# Substitutions at the interface between a nanobody and a haloarchaeal PRC-barrel domain

The target is a PRC-barrel domain containing protein from Halobacteriales.

Target sequence: MASDANITESDEGKNVVGSGGNDIGRVVEVSGGQAHVEPDPDISDTVMSKLGWGSRSEDSFPLDESDIDTVTDNEIRLRSL

Starting nanobody, the first reference: QVQLQESGGGLVQAGGSLRLSCTASGRTFRVYDMGWFRQAPGKEREFVATVSLNGDSTDYADSVKGRFTISRDNAKNTVYLQMNSLKPEDTAVYYCAARIFSSSYSPGGYRYWGQGTQVTVSS

Folding the sequences together gives this model.
Amino acid sequence: MASDANITESDEGKNVVGSGGNDIGRVVEVSGGQAHVEPDPDISDTVMSKLGWGSRSEDSFPLDESDIDTVTDNEIRLRSL
Amino acid sequence: QVQLQESGGGLVQAGGSLRLSCTASGRTFRVYDMGWFRQAPGKEREFVATVSLNGDSTDYADSVKGRFTISRDNAKNTVYLQMNSLKPEDTAVYYCAARIFSSSYSPGGYRYWGQGTQVTVSS
Repeated sequence: MASDANITESDEGKNVVGSGGNDIGRVVEVSGGQAHVEPDPDISDTVMSKLGWGSRSEDSFPLDESDIDTVTDNEIRLRSL
Repeated sequence: QVQLQESGGGLVQAGGSLRLSCTASGRTFRVYDMGWFRQAPGKEREFVATVSLNGDSTDYADSVKGRFTISRDNAKNTVYLQMNSLKPEDTAVYYCAARIFSSSYSPGGYRYWGQGTQVTVSS
């Protein structure tokens, strides 16, 4: 599946939301074209696992482009969460 | 990771004014919503004010509306609290705090905290 999401430093600060609009996290850094997301404090372990975010000892995690559905001016929406 | 340092606290007469500053170190200040909280002795930490990451949205506790103004300067990695018409009941340690989402204004929604600055308002 090809994704047209093109993540740049201008996406820092965007909220990351699930397909139903539920809060996932916020982009806190973009490096090498990859968004790093700080998870919402209330994020479930199930959602963490589906995103491959396995260790809560980290403050932020890389967001896989394959999980991204849409990037708008205000947010990054994920495909199925 | 962000580290926050408040300054500008002190002793002031009732009716006076004081401006608090909170400077962030780290590269990600501009990605966080910022807030001020306060805690008087023997009381729970309470919300004072919040400002969105781009400065477009602010909110205040009812007890400070019209007297306090929150602002931020992302170029200086600094958030401010201008406190006017101070009252003895404003006496507290004031804390700067940062969050990524705002599902509530409670302290539990803020991940990063400063060490606090004392404000004392004498009558």

Nothing here was tested in a binding experiment: the structures and the effects of the substitutions alike are computed by a structure prediction model. Residues are numbered sequentially along each chain as shown.

1. The first mutant carries Thr28→Tyr, in CDR1 of the nanobody. The substitution is predicted to be neutral, neither gaining nor losing against the starting design, which therefore remains the reference. Thr28 makes only a marginal contact with Val28 of the target, whereas Tyr28 lies against the target's Glu29. The larger aromatic ring gains some surface contact, but a ring offers no charge to pair with a glutamate, which may be why the new contact brings no predicted benefit.

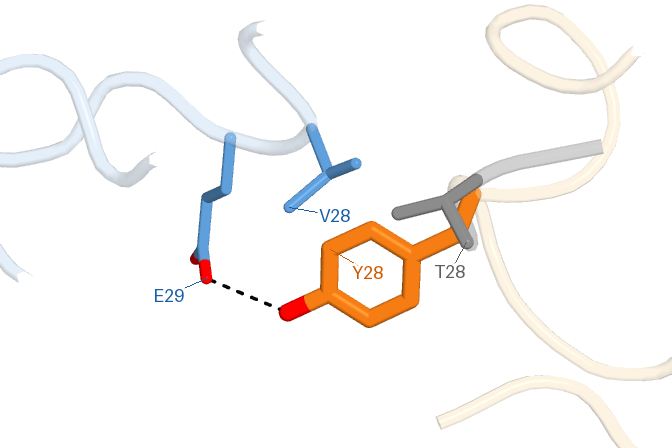
Close-up of Thr28→Tyr near Val28 and Glu29 of the target, with the old side chain in gray, the new one in orange and the target's residues in blue. The close-ups each come from a single predicted structure, whose polar contacts are dashed; the text counts only contacts that most of the models share.

2. The next mutant has Val31→Phe, also in CDR1. It underperforms the reference in silico, and the starting design is kept. In the reference, Val31 nestles against Glu12, Gly13 and Val28 of the target, while its backbone hydrogen-bonds to the target's Arg26. The model does not place Phe31 with confidence, so none of these contacts can be counted on in the mutant. A plausible reason is size: the phenylalanine ring is much bulkier than the small valine side chain that this site accommodates.

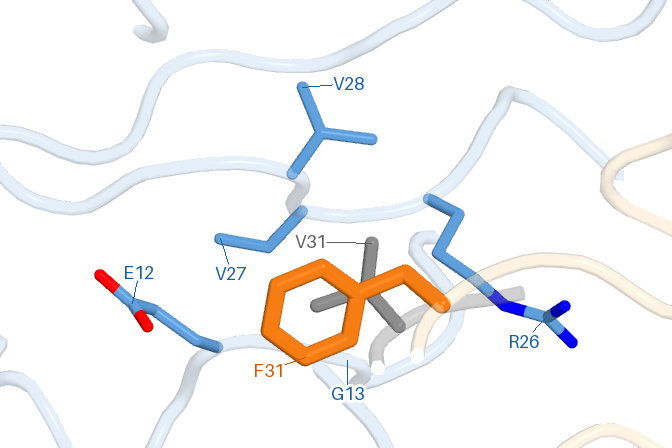
Close-up of Val31→Phe, with Glu12, Gly13, Arg26, Val27 and Val28 of the target.

3. Ile100→Asp changes a residue in CDR3. The substitution is predicted to be severely damaging, and the reference does not change. Ile100 rests against Arg26 and Glu38 of the target, and its backbone hydrogen-bonds to Arg26. Asp100 has no reliable position in the model. The replacement exchanges a greasy side chain for a negatively charged one beside the target's Glu38, and repulsion between like charges, together with the lost hydrophobic surface, probably contributes to the predicted loss, even though Arg26 is also close by.

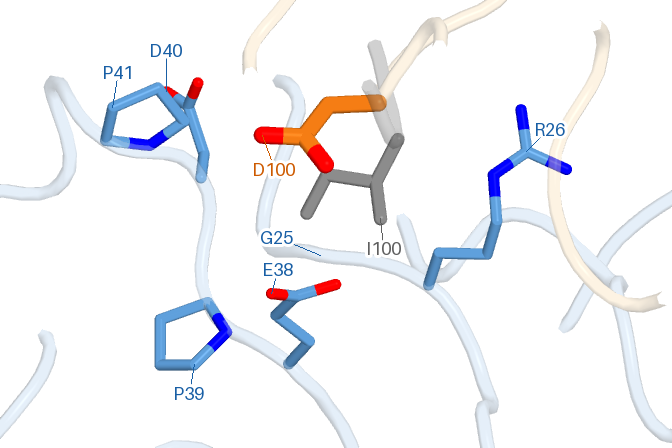
Close-up of Ile100→Asp, with Gly25, Arg26, Glu38, Pro39, Asp40 and Pro41 of the target.

4. At the neighboring CDR3 position, the mutant carries Phe101→Met. It outperforms the reference in silico and becomes the new reference. Both side chains touch the same four target residues, Asn15, Asp23, Gly25 and Asp40, so the list of contacts does not explain the gain. One possibility is that methionine, which is unbranched and flexible, fits this mostly polar patch more easily than a rigid aromatic ring does.

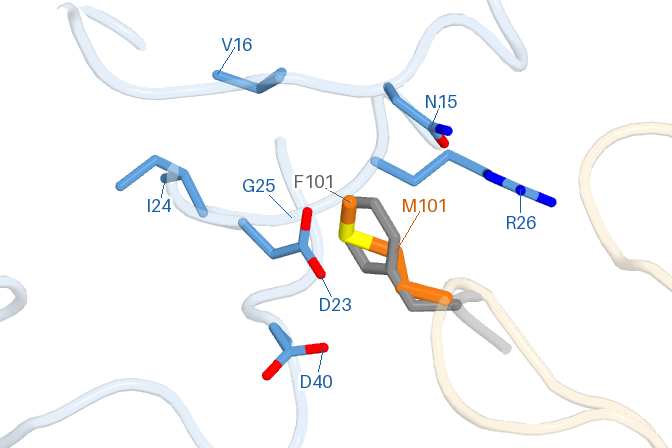
Close-up of Phe101→Met, with Asn15, Val16, Asp23, Ile24, Gly25, Arg26 and Asp40 of the target.

5. Three substitutions are combined in the next mutant: Val31→Ser and Tyr32→Lys in CDR1, and Ile100→Leu in CDR3. Together they are expected to reduce affinity strongly, and the Met101 design remains the reference. In that design Val31 touches Glu12, Gly13 and Val28 of the target, Tyr32 hydrogen-bonds to Glu38, and Ile100 lies against Gly25, Arg26, Glu38 and Pro41. The backbones of Val31 and Ile100 both hydrogen-bond to Arg26. None of the three new side chains is placed confidently. Serine gives up the hydrophobic surface of valine, which may account for part of the loss, but the shares of the three changes cannot be separated.

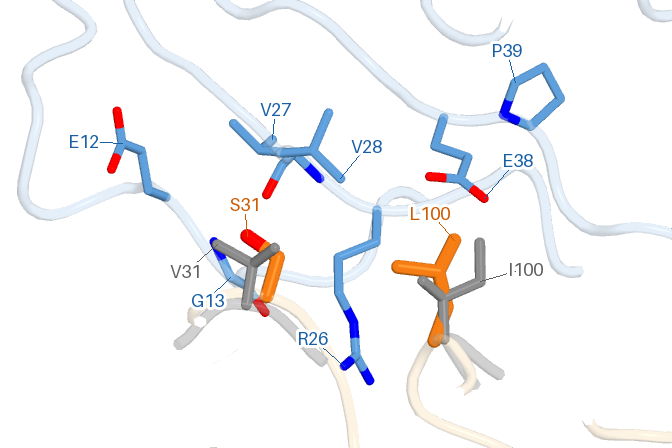
Close-up of Ile100→Leu and Val31→Ser, the mutant laid onto the earlier design's pose, with Glu12, Gly13, Arg26, Val27, Val28, Glu38 and Pro39 of the target.

6. Leu53→Tyr alters the CDR2 residue that meets Gly13 of the target. This single substitution is predicted to be highly damaging, so Leu53 stays in the reference. Tyr53 still lies against Gly13, but elsewhere the salt bridge between the nanobody's Arg27 and the target's Asp59 disappears. The larger, more polar tyrosine may disturb how the two proteins sit together, although the contacts alone do not account for so large a drop.

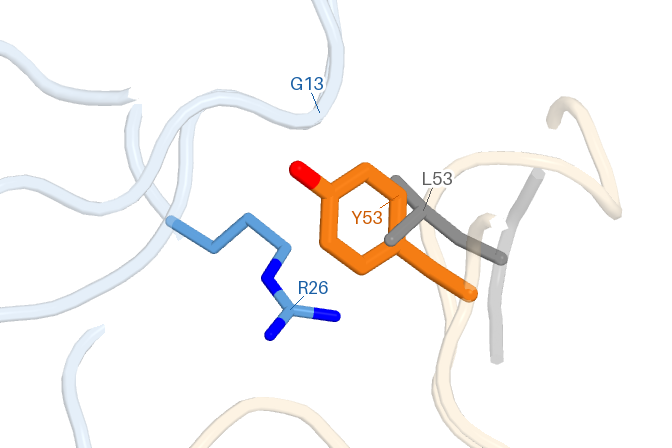
Close-up of Leu53→Tyr, with Gly13 and Arg26 of the target.

7. This mutant combines Arg30→Asn in CDR1, Leu53→Asp in CDR2 and Met101→Lys in CDR3. It falls far below the reference in silico and is not carried forward. In the reference, Arg30 forms a salt bridge with Glu12 of the target, Leu53 covers Gly13, and Met101 touches Asn15, Asp23, Gly25 and Asp40. All three replacements are left without a dependable position. Asparagine carries no charge and so cannot keep the salt bridge to Glu12, a likely part of the predicted loss. How much each substitution contributes remains unknown.

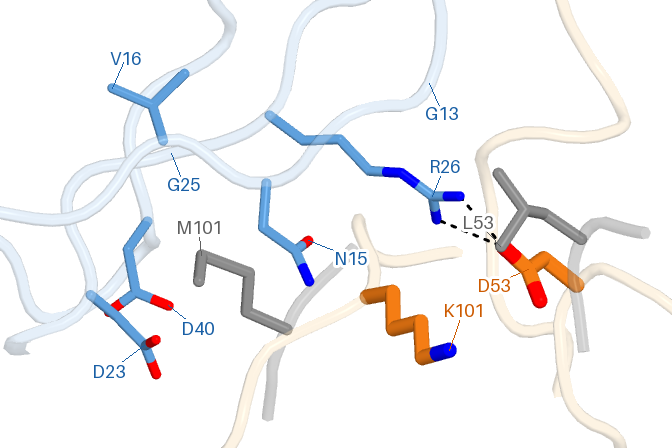
Close-up of Met101→Lys and Leu53→Asp, with Gly13, Asn15, Val16, Asp23, Gly25, Arg26 and Asp40 of the target.

8. Three CDR3 substitutions come together here: Ile100→Val, Ser102→Arg and Arg111→Asn. The combination is predicted to be advantageous, and it becomes the new reference, with Met101 retained. Val100 keeps the backbone hydrogen bond to Arg26 of the target and still touches Arg26 and Glu38, though it no longer reaches Gly25 or Pro41. Ser102 has no lasting contact with the target, whereas Arg102 lies against Asn15 and forms salt bridges with Asp23 and Glu75. Asn111 replaces the salt bridge of Arg111 to Glu38 with a hydrogen bond to the same residue and also touches Pro41. Met101, meanwhile, loses its contacts with Asp23 and Gly25. The new positive charge between two acidic residues is a likely source of the gain, but this mutant alone cannot show which substitution matters.

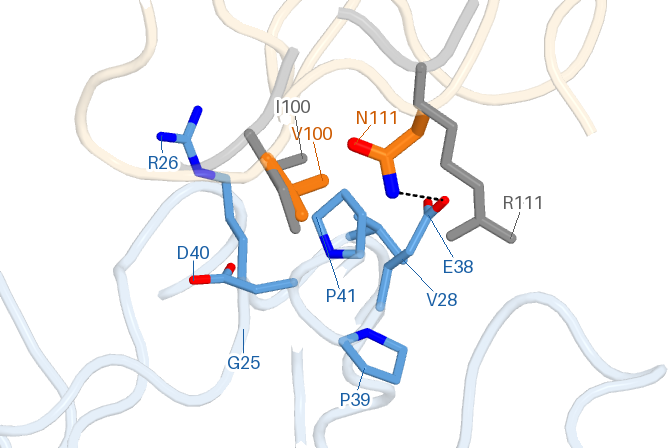
Close-up of Ile100→Val and Arg111→Asn, with Gly25, Arg26, Val28, Glu38, Pro39, Asp40 and Pro41 of the target.

9. Arg102→His changes only the newly introduced CDR3 arginine. The mutant performs far worse than the reference in silico, and Arg102 is kept. The salt bridges to Asp23 and Glu75 of the target are both gone, and His102 only grazes Asn15 and Asp23. Met101 regains its contacts with Asp23 and Gly25, evidently without making up the difference. Histidine is shorter than arginine and mostly uncharged at neutral pH, so it is probably a poor partner for two acidic residues at once.

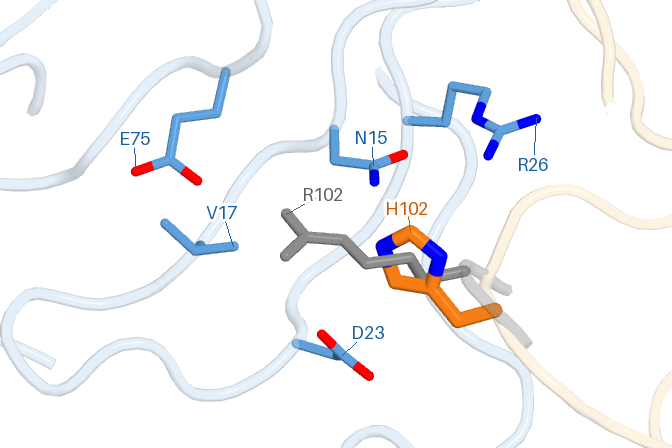
Close-up of Arg102→His, with Asn15, Val17, Asp23, Arg26 and Glu75 of the target.

10. In CDR1, Asp33→Thr replaces the residue that faces Arg26 of the target. A large drop in affinity is expected, and the reference keeps Asp33. That aspartate forms a salt bridge with Arg26, while Thr33 is not positioned with any certainty. Threonine is polar but uncharged, so it cannot restore the charge pairing, which is the simplest explanation for the predicted loss.

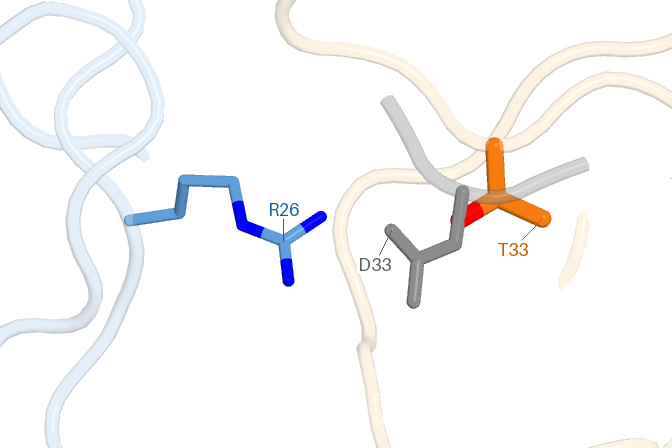
Close-up of Asp33→Thr, with Arg26 of the target.

11. Arg102→Ser returns CDR3 position 102 to its original residue while Val100, Met101 and Asn111 stay in place. The substitution is predicted to be severely damaging, and Arg102 remains in the reference. Ser102 makes no stable contact with the target, so the salt bridges to Asp23 and Glu75 vanish. The salt bridge between the nanobody's Arg27 and the target's Asp59 is lost as well, while Met101 again touches Asp23 and Gly25. Because only this residue differs, the comparison isolates the predicted value of Arg102 in this setting, and the loss is consistent with a small, neutral side chain being unable to pair with the acidic residues.

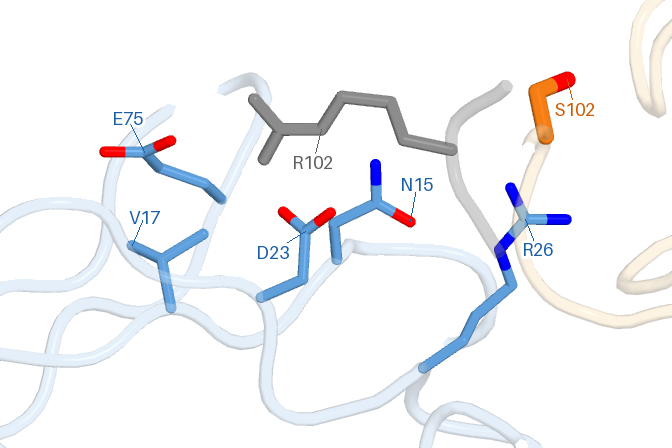
Close-up of Arg102→Ser, with Asn15, Val17, Asp23, Arg26 and Glu75 of the target.

12. Arg99→Tyr, Tyr110→Pro and Tyr112→Trp, all in CDR3, make up the next mutant. As a set they underperform the reference by a wide margin in silico, and none is retained. Arg99 and Tyr110 have only slight contacts, with Arg26 and Pro41 of the target respectively. Tyr112 does more, lying against Glu38 and hydrogen-bonding to it. No replacement has a trustworthy position. Tryptophan lacks the hydroxyl group of tyrosine and is larger, which may weaken the contact with Glu38, but the three effects cannot be told apart.

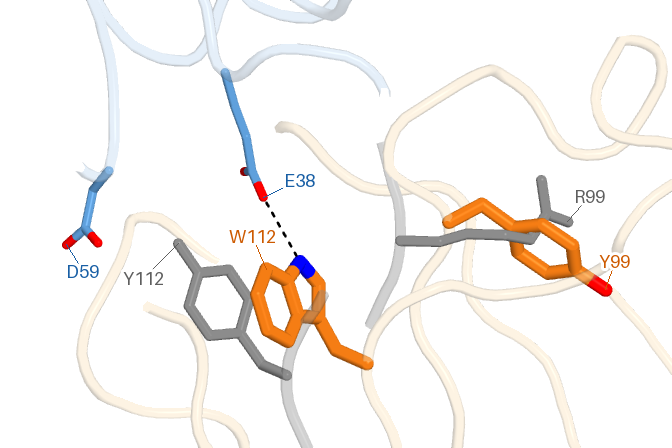
Close-up of Tyr112→Trp and Arg99→Tyr, with Glu38 and Asp59 of the target.

13. Another triple mutant joins Arg27→Trp in CDR1 to Arg99→Asn and Tyr112→Ala in CDR3. It too is expected to bind much more weakly than the reference, which stands. Arg27 touches Val28 of the target and forms salt bridges with Glu29 and Asp59; Arg99 only skims Arg26; Tyr112 contacts Glu38 and hydrogen-bonds to it. The model gives no reliable placement for any of the new residues. Tryptophan has no positive charge to offer the two acidic partners of Arg27, and alanine lacks both the ring and the hydroxyl group of tyrosine. Either change could contribute, and their shares are unresolved.

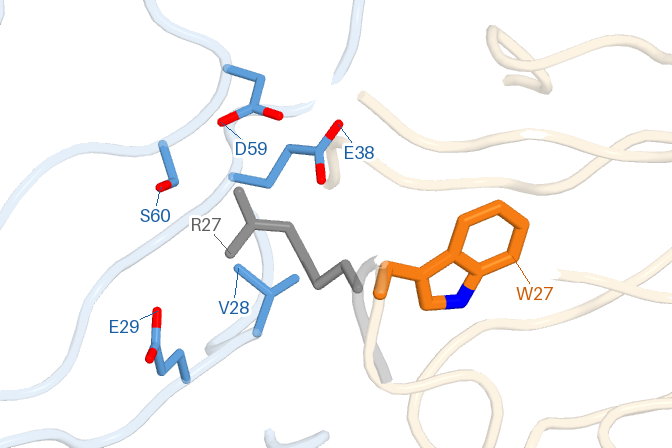
Close-up of Arg27→Trp, the mutant laid onto the earlier design's pose, with Val28, Glu29, Glu38, Asp59 and Ser60 of the target.

14. Tyr32→Ile is a single substitution in CDR1. It is predicted to be highly damaging, and Tyr32 stays. The tyrosine lies against Val28 and Glu38 of the target and hydrogen-bonds to Glu38, whereas Ile32 is not confidently placed. Isoleucine is hydrophobic but has no polar group for a hydrogen bond, so the loss of that bond is a reasonable explanation.

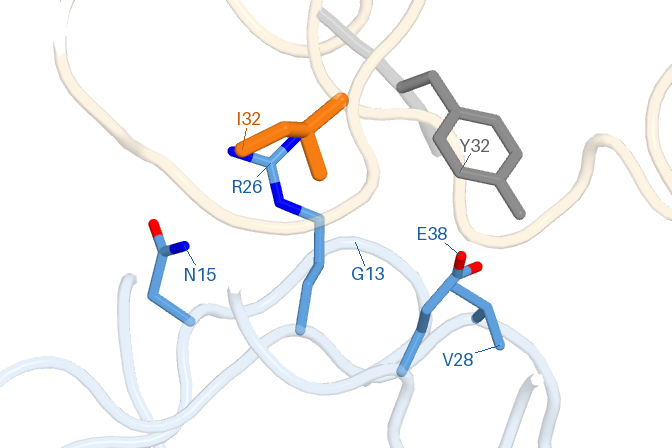
Close-up of Tyr32→Ile, the mutant laid onto the earlier design's pose, with Gly13, Asn15, Arg26, Val28 and Glu38 of the target.

15. This mutant brings together Val31→Phe in CDR1 with Met101→Phe and Asn111→Asp in CDR3. The combination fares far worse than the reference in silico, and the reference is unchanged. Val31 has the same contacts as before with Glu12, Gly13, Val28 and Arg26; Met101 now touches Asp40; Asn111 hydrogen-bonds to Glu38 and touches Pro41. None of the three replacements settles into a confident position. Aspartate would put a negative charge near Glu38, an unfavorable pairing, but the triple mutant does not show whether this, the ring at position 31 or the ring at position 101 weighs most.

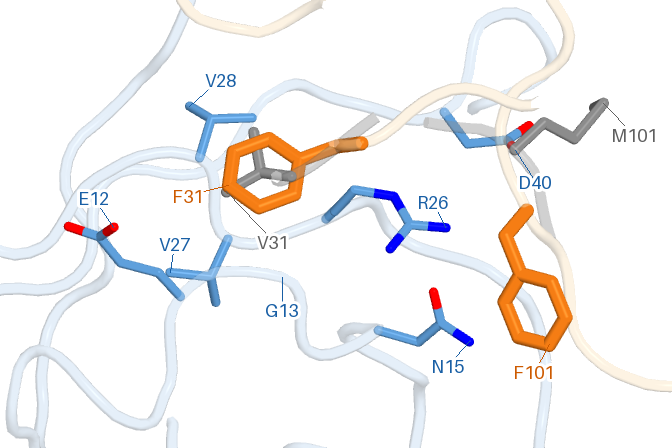
Close-up of Val31→Phe and Met101→Phe, with Glu12, Gly13, Asn15, Arg26, Val27, Val28 and Asp40 of the target.

16. Gly109→Ser adds a small polar side chain in CDR3, at the edge of the contact area. It is nevertheless predicted to be severely damaging, and Gly109 is retained. Glycine and serine alike make only a faint contact with Pro41 of the target, so the contacts do not explain the result.

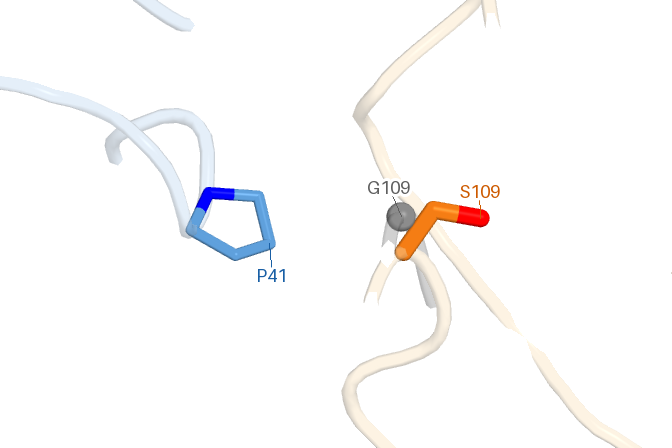
Close-up of Gly109→Ser, with Pro41 of the target.

The best design overall is therefore the one that combines Phe101→Met with Ile100→Val, Ser102→Arg and Arg111→Asn. It is predicted to be far better than the starting nanobody, although its modelled interface is only moderately confident.

Final design: QVQLQESGGGLVQAGGSLRLSCTASGRTFRVYDMGWFRQAPGKEREFVATVSLNGDSTDYADSVKGRFTISRDNAKNTVYLQMNSLKPEDTAVYYCAARVMRSSYSPGGYNYWGQGTQVTVSS

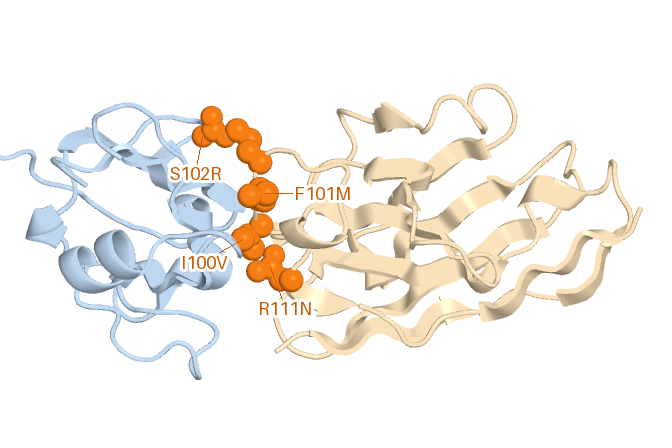
The whole final complex, with the target in pale blue, the binder in pale orange and the side chains that differ from the start shown as orange spheres.

What this target wants from a binder, as far as the predictions show, is charge matched to charge around a small hydrophobic core. The clearest case is position 102, where arginine, paired with the target's Asp23 and Glu75, is favored over both histidine and serine. Asp33 is likewise favored opposite Arg26. Arg27, facing Glu29 and Asp59, and Arg30, facing Glu12, fit the same pattern, but they were replaced only alongside other residues, so their individual value is less certain.

Near the target's Glu38, the predictions favor Tyr32, which contributes both a ring and a hydrogen bond. Tyr112 appears to play a similar part, though it was tested only in combinations. Asn111 suits the same region within the best design, but its separate contribution is unknown. A compact hydrophobic residue is favored at position 31, and leucine over tyrosine at position 53 against Gly13. Position 100 accepts isoleucine or valine, and methionine is preferred to phenylalanine at position 101 in the starting design.

The predictions advise against an acidic residue at position 100, a bulky ring at position 31, the loss of charge at positions 33 and 102, and any casual replacement of Gly109, whose importance the contacts leave unexplained. Position 28 appears more forgiving, since tyrosine there is predicted to change nothing.